The binder studied here covered a mostly helical surface on a Halorhodospira protein containing the intracellular domain of the magnesium transporter MgtE. That surface combined nonpolar patches of alanine, leucine and proline with a glutamate, an asparagine and several arginines. Every structure and binding outcome below was predicted by computation, and none was measured.

Target sequence: MSITTEHHEHGLGVTARAEYADRLPAAAARRIVQMAPAERPAALSAMPDGEGLAAFLEMRPEAQASVLEHMERGPAARLANRLPFNTLARVLERMDPECRDEVVRNLRPLKRSRVETVLSGRLQ

Starting binder, a nanobody of 123 residues: EVQLLESGGGEVQPGGSLRLSCAASGFKIDDDMVSWYRQAPGKQREWVSIIFVETLPPYAESVKGRFTISRDNAKNTLYLQMSSLRAEDTAVYYCASPNDDDLNDGGFIMFYWGQGTLVTVKP

A model of the two together, with the target as the first chain:
Amino acid sequence: MSITTEHHEHGLGVTARAEYADRLPAAAARRIVQMAPAERPAALSAMPDGEGLAAFLEMRPEAQASVLEHMERGPAARLANRLPFNTLARVLERMDPECRDEVVRNLRPLKRSRVETVLSGRLQ
Amino acid sequence: EVQLLESGGGEVQPGGSLRLSCAASGFKIDDDMVSWYRQAPGKQREWVSIIFVETLPPYAESVKGRFTISRDNAKNTLYLQMSSLRAEDTAVYYCASPNDDDLNDGGFIMFYWGQGTLVTVKP
């Protein structure tokens, strides 16, 4: 599915616009979200590592959460530990609680502690 | 508000080098992802690289070994060191950050984009 970009350019050299990224990885992300959720992790890992990860990061947080929920425990923990902090927090907020708690338990200690603090303060 | 400001583009001969910068504000660059993309004339925008906290950054195959992404967290700035430039690297280069609103119709995240900085590799 394609999204037409609409935006306004104003002022002093800062342009904020919402749009999908085109070409790789955007094309790959489009294909992945058309697949059944259970098939998405395998499709992402069959891609060259940088391209699969970029495609994952272009998905909305709910779709990212679904990918983690359908991954095996080891790969899910490795992916979660690679994500930037704010990205991971947004994904965790959208995960099924049982899956979320498992991912959090398998984070590296400093990352886990930081995530637990932020989730505790933001789950209201 | 999120702001991204690219700089460092210009004209360069084949084999030359340039360093692009992306000054970010409205978020901490080490707490979120920031990527480089590029768009060549008449082509769709394509991903170049993204920086991660704890791993070596991945790169598009077309730039592996020639481009290096890095960041300076104290300056909240992302960099793209480009070397061994070729005519095919001619493009507007953009940095991009996730849009926290994340609203779309098909499962795609929306991005904040900078204005871009033009890199021209001349024969």

Numbering is sequential along each chain and follows no antibody scheme. Each step made replacements in the binding loops (CDR1, CDR2 and CDR3) of the best design so far.

## Step 1: D31L

In CDR1, Asp31 formed a salt bridge with target Arg114 and a backbone hydrogen bond with target Asn86. The D31L variant was predicted to be on par with the starting design and was not kept. Leucine preserved the backbone bond and rested against target Phe85, perhaps offsetting the lost salt bridge.

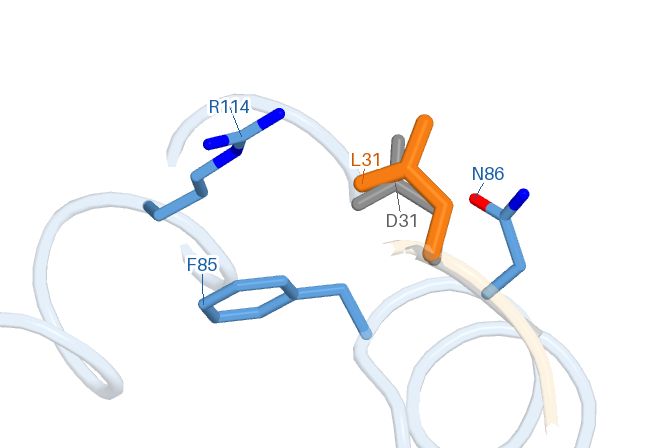
D31L, with the old side chain in gray, the new one in orange, and target Phe85, Asn86 and Arg114 in blue. The close-ups each come from a single predicted structure, whose polar contacts are dashed; the discussion ignores those that don't recur across predictions.

## Step 2: D105V

Asp105, in CDR3, only grazed target Tyr20. With D105V, the binder was predicted to hold the target less firmly, so aspartate stayed. The variant could not be placed reliably, and so faint an original contact did not explain the loss.

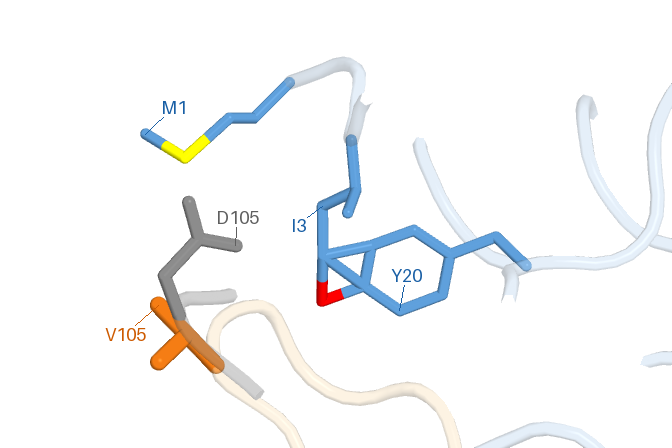
D105V overlaid on the earlier pose, near target Met1, Ile3 and Tyr20.

## Step 3: M33S, T55G and F108V

Met33 in CDR1 lay against target Leu57 and Pro84, Thr55 in CDR2 brushed target Arg82, and Phe108 in CDR3 covered target Ala29, Arg30 and Val33. Against the starting design, the triple variant won on predicted affinity, and all three replacements were carried forward.

Ser33 made only light contact, Gly55 made no lasting contact, and Val108 still met target Ala29 and Arg30. Elsewhere, binder Asp32 gained a hydrogen bond to target Asn86, and binder Asn104 reached target Arg60. Smaller side chains may have let the loops settle better, though no replacement could be credited alone.

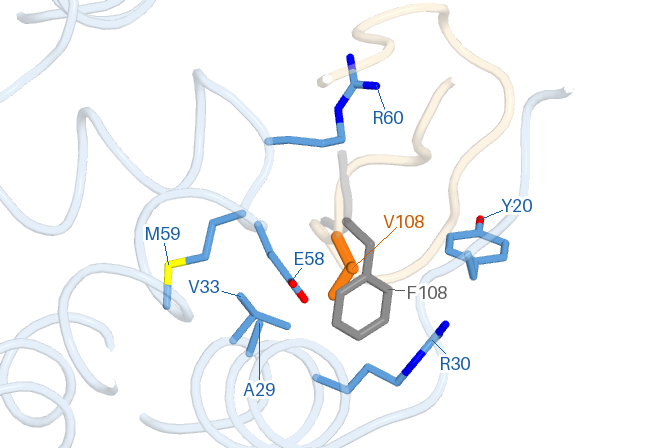
F108V beside target Ala29, Arg30 and Val33.

## Step 4: P58Y and I109E

Pro58 in CDR2 touched target Gly50. Ile109 in CDR3 lay against target Glu58 and Met59, bonding backbone to backbone with the glutamate. In silico, the variant's affinity fell far below that of the best design so far, and both replacements were dropped. No dependable pose emerged. Tyrosine may have crowded a close fit, or the new glutamate may have been repelled by target Glu58.

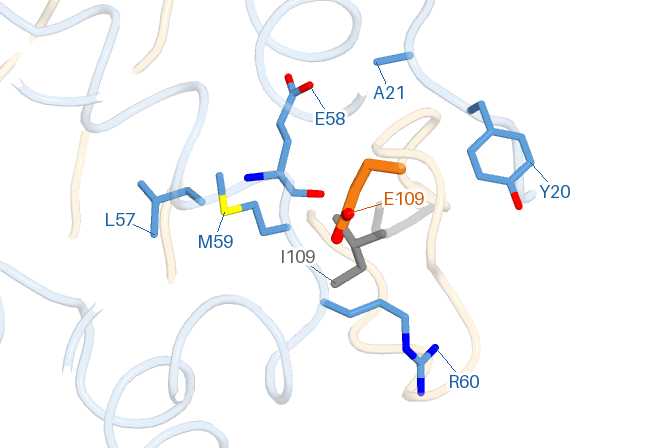
I109E overlaid on the earlier pose, near target Glu58, Met59 and Arg60.

## Step 5: D31Q

Binder Asp31 still engaged target Asn86 and Arg114. Introducing D31Q conserved the predicted affinity, and aspartate was retained. Glutamine kept the backbone bond but not the salt bridge, while binder Val108 lost touch with target Arg30. The charge at position 31 appeared dispensable.

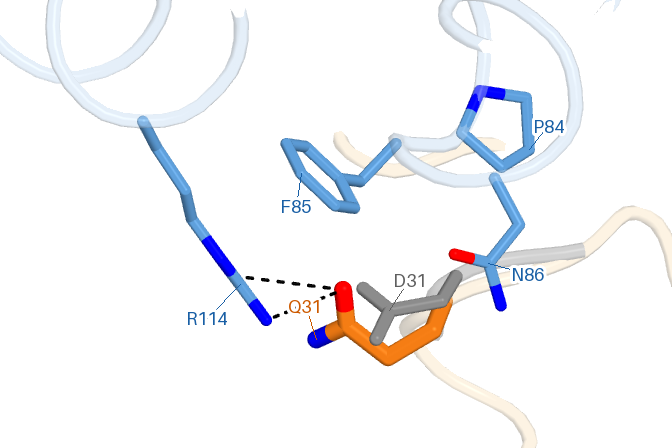
D31Q beside target Phe85, Asn86 and Arg114.

## Step 6: D31F

An aromatic ring next replaced the same aspartate, the partner of target Asn86 and Arg114. D31F was predicted to make binding neither tighter nor looser and was set aside. Phenylalanine leaned on target Phe85 and Asn86 and formed backbone hydrogen bonds with both. A reliance on backbone bonding would explain why such different side chains served equally well.

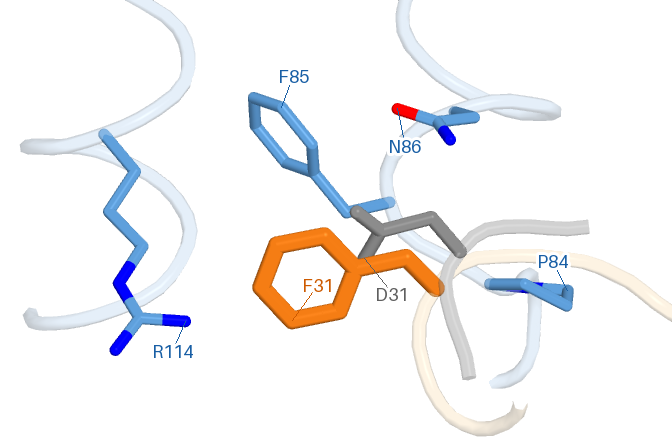
D31F beside target Phe85, Asn86 and Arg114.

## Step 7: F52I

Phe52, in CDR2, sat on target Leu53 and Leu57. F52I gave a binder computed to be about level with the best design so far, so phenylalanine stayed. Isoleucine reached only Leu53. Binder Ser33 gained a hydrogen bond to target Thr87 as binder Asp32 lost its own to target Asn86. The aromatic ring seemed unnecessary on this nonpolar patch.

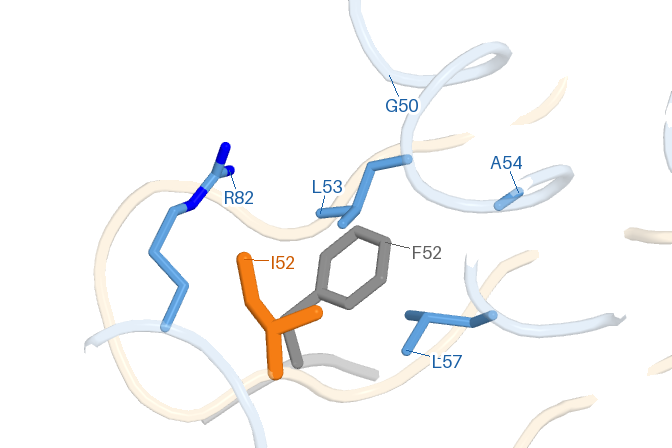
F52I near target Leu53, Leu57 and Arg82.

## Step 8: D100E

Asp100, in CDR3, formed a salt bridge with target Arg90. With D100E, the modelled binder held the target about as firmly, and the replacement was not adopted. Glutamate kept the bridge and lay against the arginine, while framework Tyr37 and Trp47 reached target Pro25 and Glu51, respectively. Either acid apparently supplied the pairing.

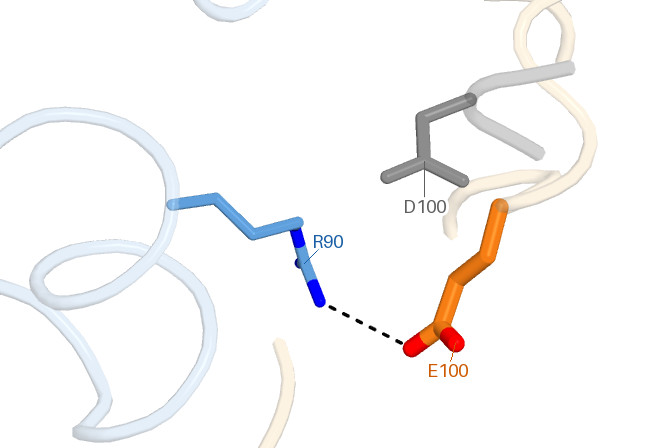
D100E beside target Arg90.

## Step 9: G107T

Gly107, in CDR3, bonded backbone to backbone with target Arg60. The G107T variant beat the best design so far on predicted affinity and took its place.

Threonine kept that bond and added packing against target Arg30 and Val33, plausibly filling space that glycine left empty. The binder also shifted, gaining contacts with target Ala21, Arg23 and Ala26, while its Val53 and Asn104 left target Pro84 and Arg60. The benefit may therefore have extended beyond the new side chain.

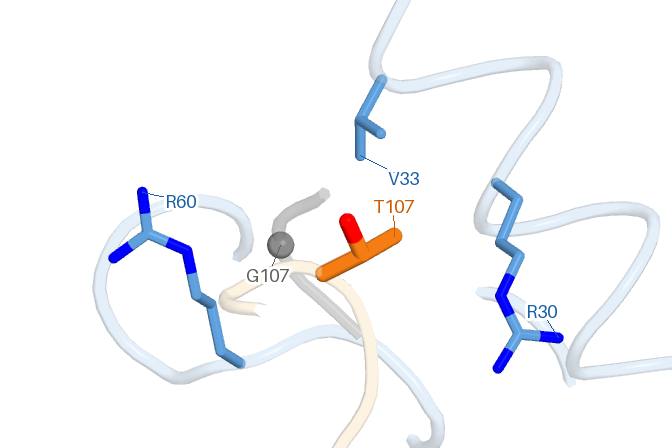
G107T among target Arg30, Val33 and Arg60.

## Step 10: G106P

The neighbouring Gly106 made a backbone hydrogen bond to target Arg60. G106P was predicted to make a tighter binder and was kept. Yet proline only skimmed Arg60, and the shifted binder lost hydrogen bonds to target Asp22, Arg23 and Arg82. The contacts did not explain the gain. Because proline restricts backbone rotation, it may have steadied CDR3 in a useful shape.

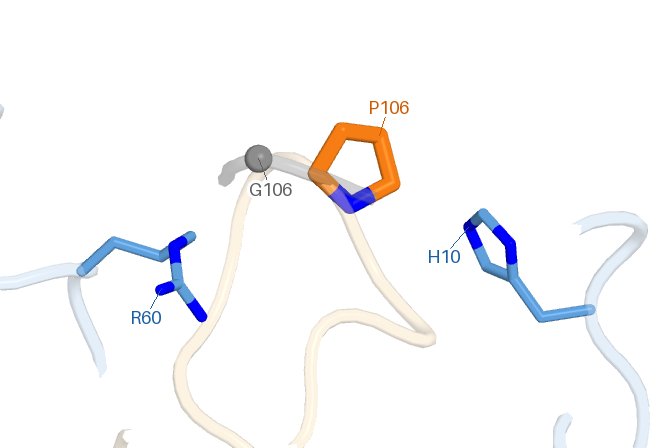
G106P near target His10 and Arg60.

## Step 11: E54Q

Glu54, in CDR2, formed a salt bridge with target Arg108. E54Q was predicted to give a poorer binder than the best design so far and was discarded. In a shifted pose, glutamine hydrogen-bonded to Arg108 and touched target Arg82. Since the two side chains are nearly the same size, losing the negative charge beside these arginines was the likely cause.

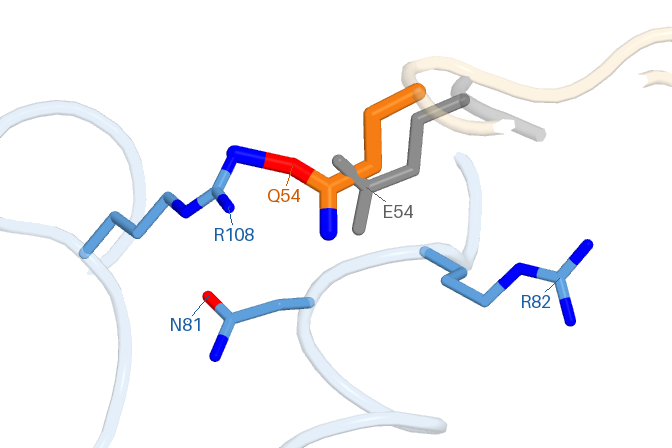
E54Q beside target Asn81, Arg82 and Arg108.

## Step 12: S33A

Binder Ser33, introduced in step 3, now rested on target Leu57. In silico, S33A improved affinity over the best design so far, and it was carried forward. Alanine touched both Leu57 and Pro84 of the target, and the pose adjusted so that binder Glu54 and Leu56 made backbone hydrogen bonds to target Arg82. This nonpolar spot probably suited a methyl group better than a hydroxyl, which is costly to strip of water.

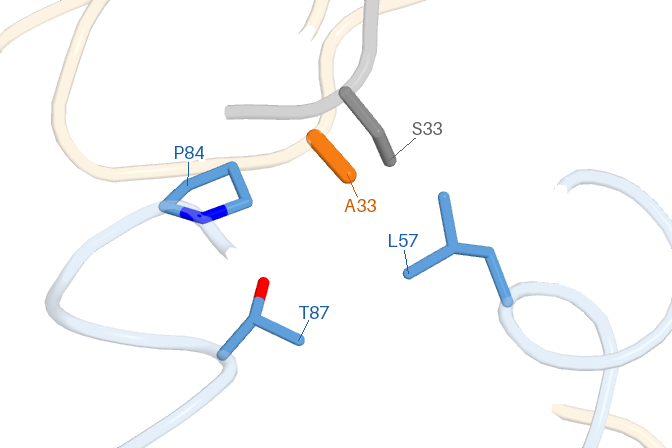
S33A near target Leu57, Pro84 and Thr87.

## Step 13: I50L and F52L

In CDR2, Ile50 touched target Leu57, while Phe52 met target Leu53, Leu57 and Arg82. Together, I50L and F52L were predicted to give a better binder, and both were kept.

As the pose shifted, Leu50 spread across target Leu53, Ala54 and Leu57, and Leu52 met target Leu53, Arg82 and Pro84. Binder Val53 also reached target Leu83. The pair probably matched the shape of the hydrophobic patch more closely, though their separate contributions remained unknown.

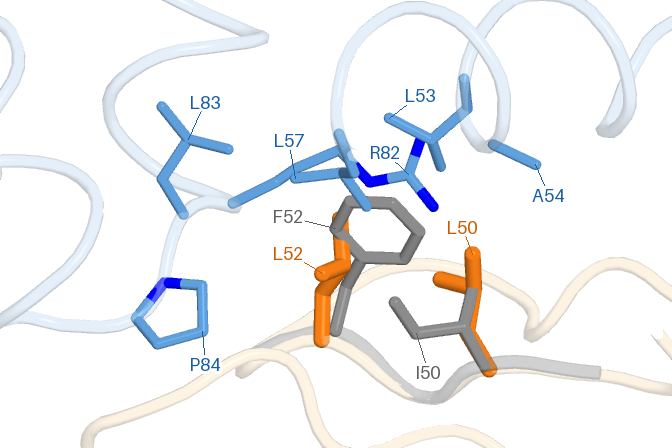
I50L and F52L beside target Leu53, Ala54, Leu57, Arg82 and Pro84.

## Step 14: D31S and V108E

Binder Asp31 engaged target Asn86 and Arg114, and binder Val108 lay against target Ala26 and Arg30. With D31S and V108E, the binder was expected to hold the target less firmly, and neither was kept.

Serine preserved the backbone bond to Asn86. In a shifted pose, Glu108 touched target Tyr20 and formed a salt bridge with target Arg30, but binder Asp105 lost its own bridge to that arginine. Given the earlier tolerance at position 31, suspicion fell on the glutamate, which may merely have displaced an existing partner, although it was not tested alone.

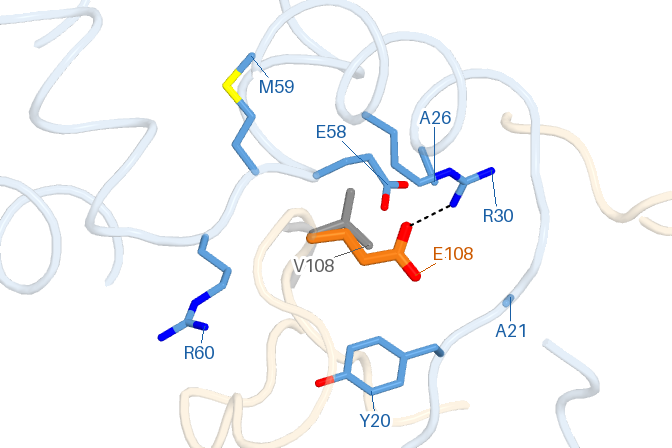
V108E near target Tyr20, Ala26 and Arg30, with the old binder overlaid on the new pose.

## Step 15: E54D, T107D and F111Y

Binder Glu54 contacted target Asn81, Arg82 and Arg108. In CDR3, Thr107 engaged target Arg30 and Arg60, and Phe111 lay against target Glu58. The triple variant tied with the best design so far on predicted affinity and was not adopted.

Asp54 formed salt bridges with target Arg82 and Arg108, and Tyr111 added a hydrogen bond to target Glu58. Asp107 touched target Val33 but lost the backbone bond to Arg60, while binder Val53 left target Leu83 and Pro84. Gains and losses may have cancelled.

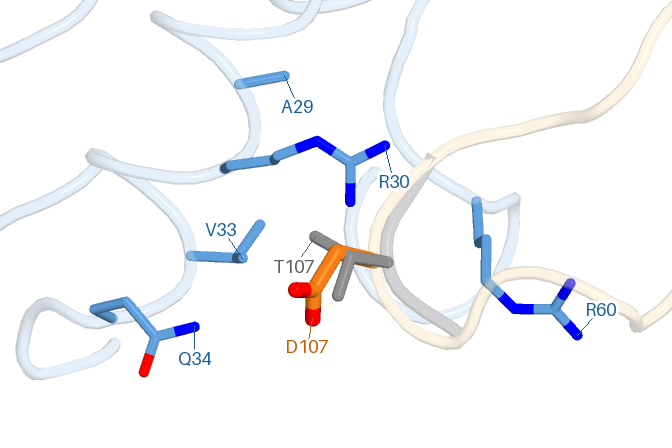
T107D near target Arg30, Val33 and Arg60.

## Step 16: D32N and L50M

Asp32, in CDR1, hydrogen-bonded to target Asn86 and paired with target Arg90, while binder Leu50 covered target Leu53, Ala54 and Leu57. Introduced together, D32N and L50M left the computed affinity about unchanged, and neither was retained.

Asparagine kept the hydrogen bond without the salt bridge, and methionine covered the same patch as leucine. The binder shifted, bringing its N-terminal residues against target Val14 and Ala16, which perhaps compensated for the missing bridge and some lost CDR2 contacts.

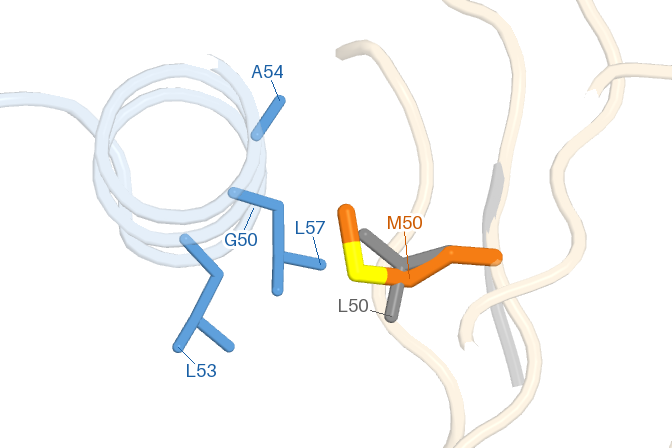
L50M near target Leu53, Ala54 and Leu57, with the old binder overlaid on the new pose.

## Step 17: L103A

Leu103, in CDR3, made only glancing contact with target Arg60. L103A conserved the predicted affinity, and leucine stayed. Alanine was equally peripheral, although binder Thr107 and Ile109 gained contact with target Val33 and Arg60, respectively. The side chain at position 103 probably contributed little.

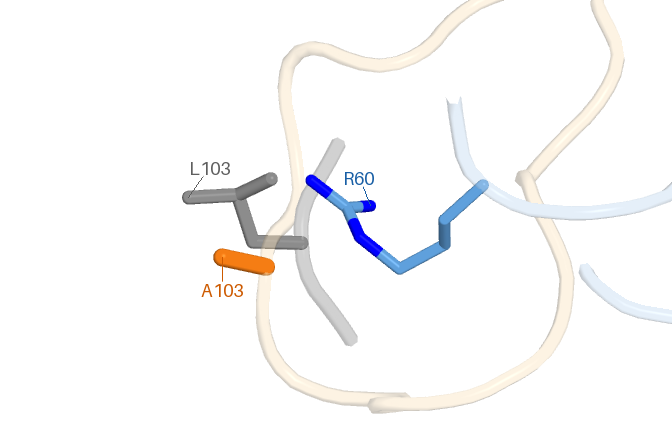
L103A near target Arg60, with the old binder overlaid on the new pose.

## What the target favored

The best design overall came from step 13 and was predicted to bind far better than the start, with a confidently modelled interface. It carried M33A, I50L, F52L, T55G, G106P, G107T and F108V.

Final sequence: EVQLLESGGGEVQPGGSLRLSCAASGFKIDDDAVSWYRQAPGKQREWVSLILVEGLPPYAESVKGRFTISRDNAKNTLYLQMSSLRAEDTAVYYCASPNDDDLNDPTVIMFYWGQGTLVTVKP

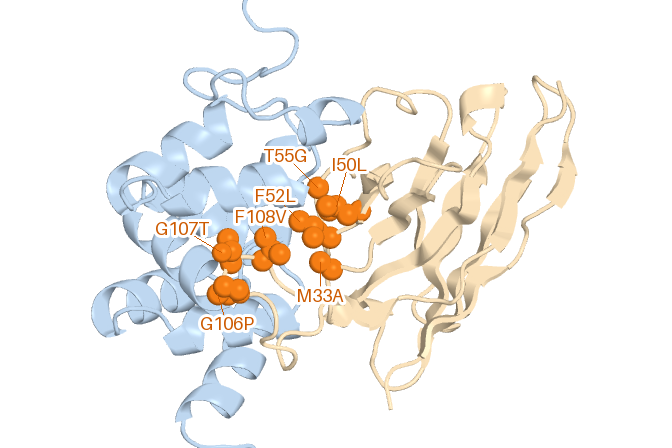
The final complex, with the target in pale blue, the binder in pale orange and side chains that differ from the start as orange spheres.

The predictions favored well-fitted nonpolar side chains over target Leu53, Ala54, Leu57 and Pro84: alanine at binder position 33 and the leucine pair at 50 and 52. In CDR3 they favored Pro106, followed by Thr107 and a compact Val108 beside target Arg30. Binder Tyr37, Ile109 and Phe111 gathered around target Glu58.

Acidic binder residues met the surrounding target arginines, with Glu54 facing Arg108, Asp105 facing Arg30, and Asp32 and Asp100 facing Arg90. The case for keeping an acid was clearest at 54 and 105. Position 31, held by its backbone, accepted varied side chains, and position 103 tolerated trimming.

The predictions argued against glutamine at 54 and valine at 105. They also cautioned against glutamate in place of the binder's Val108 or Ile109, and against bulk in place of its Pro58, although each of those was tested only alongside another replacement.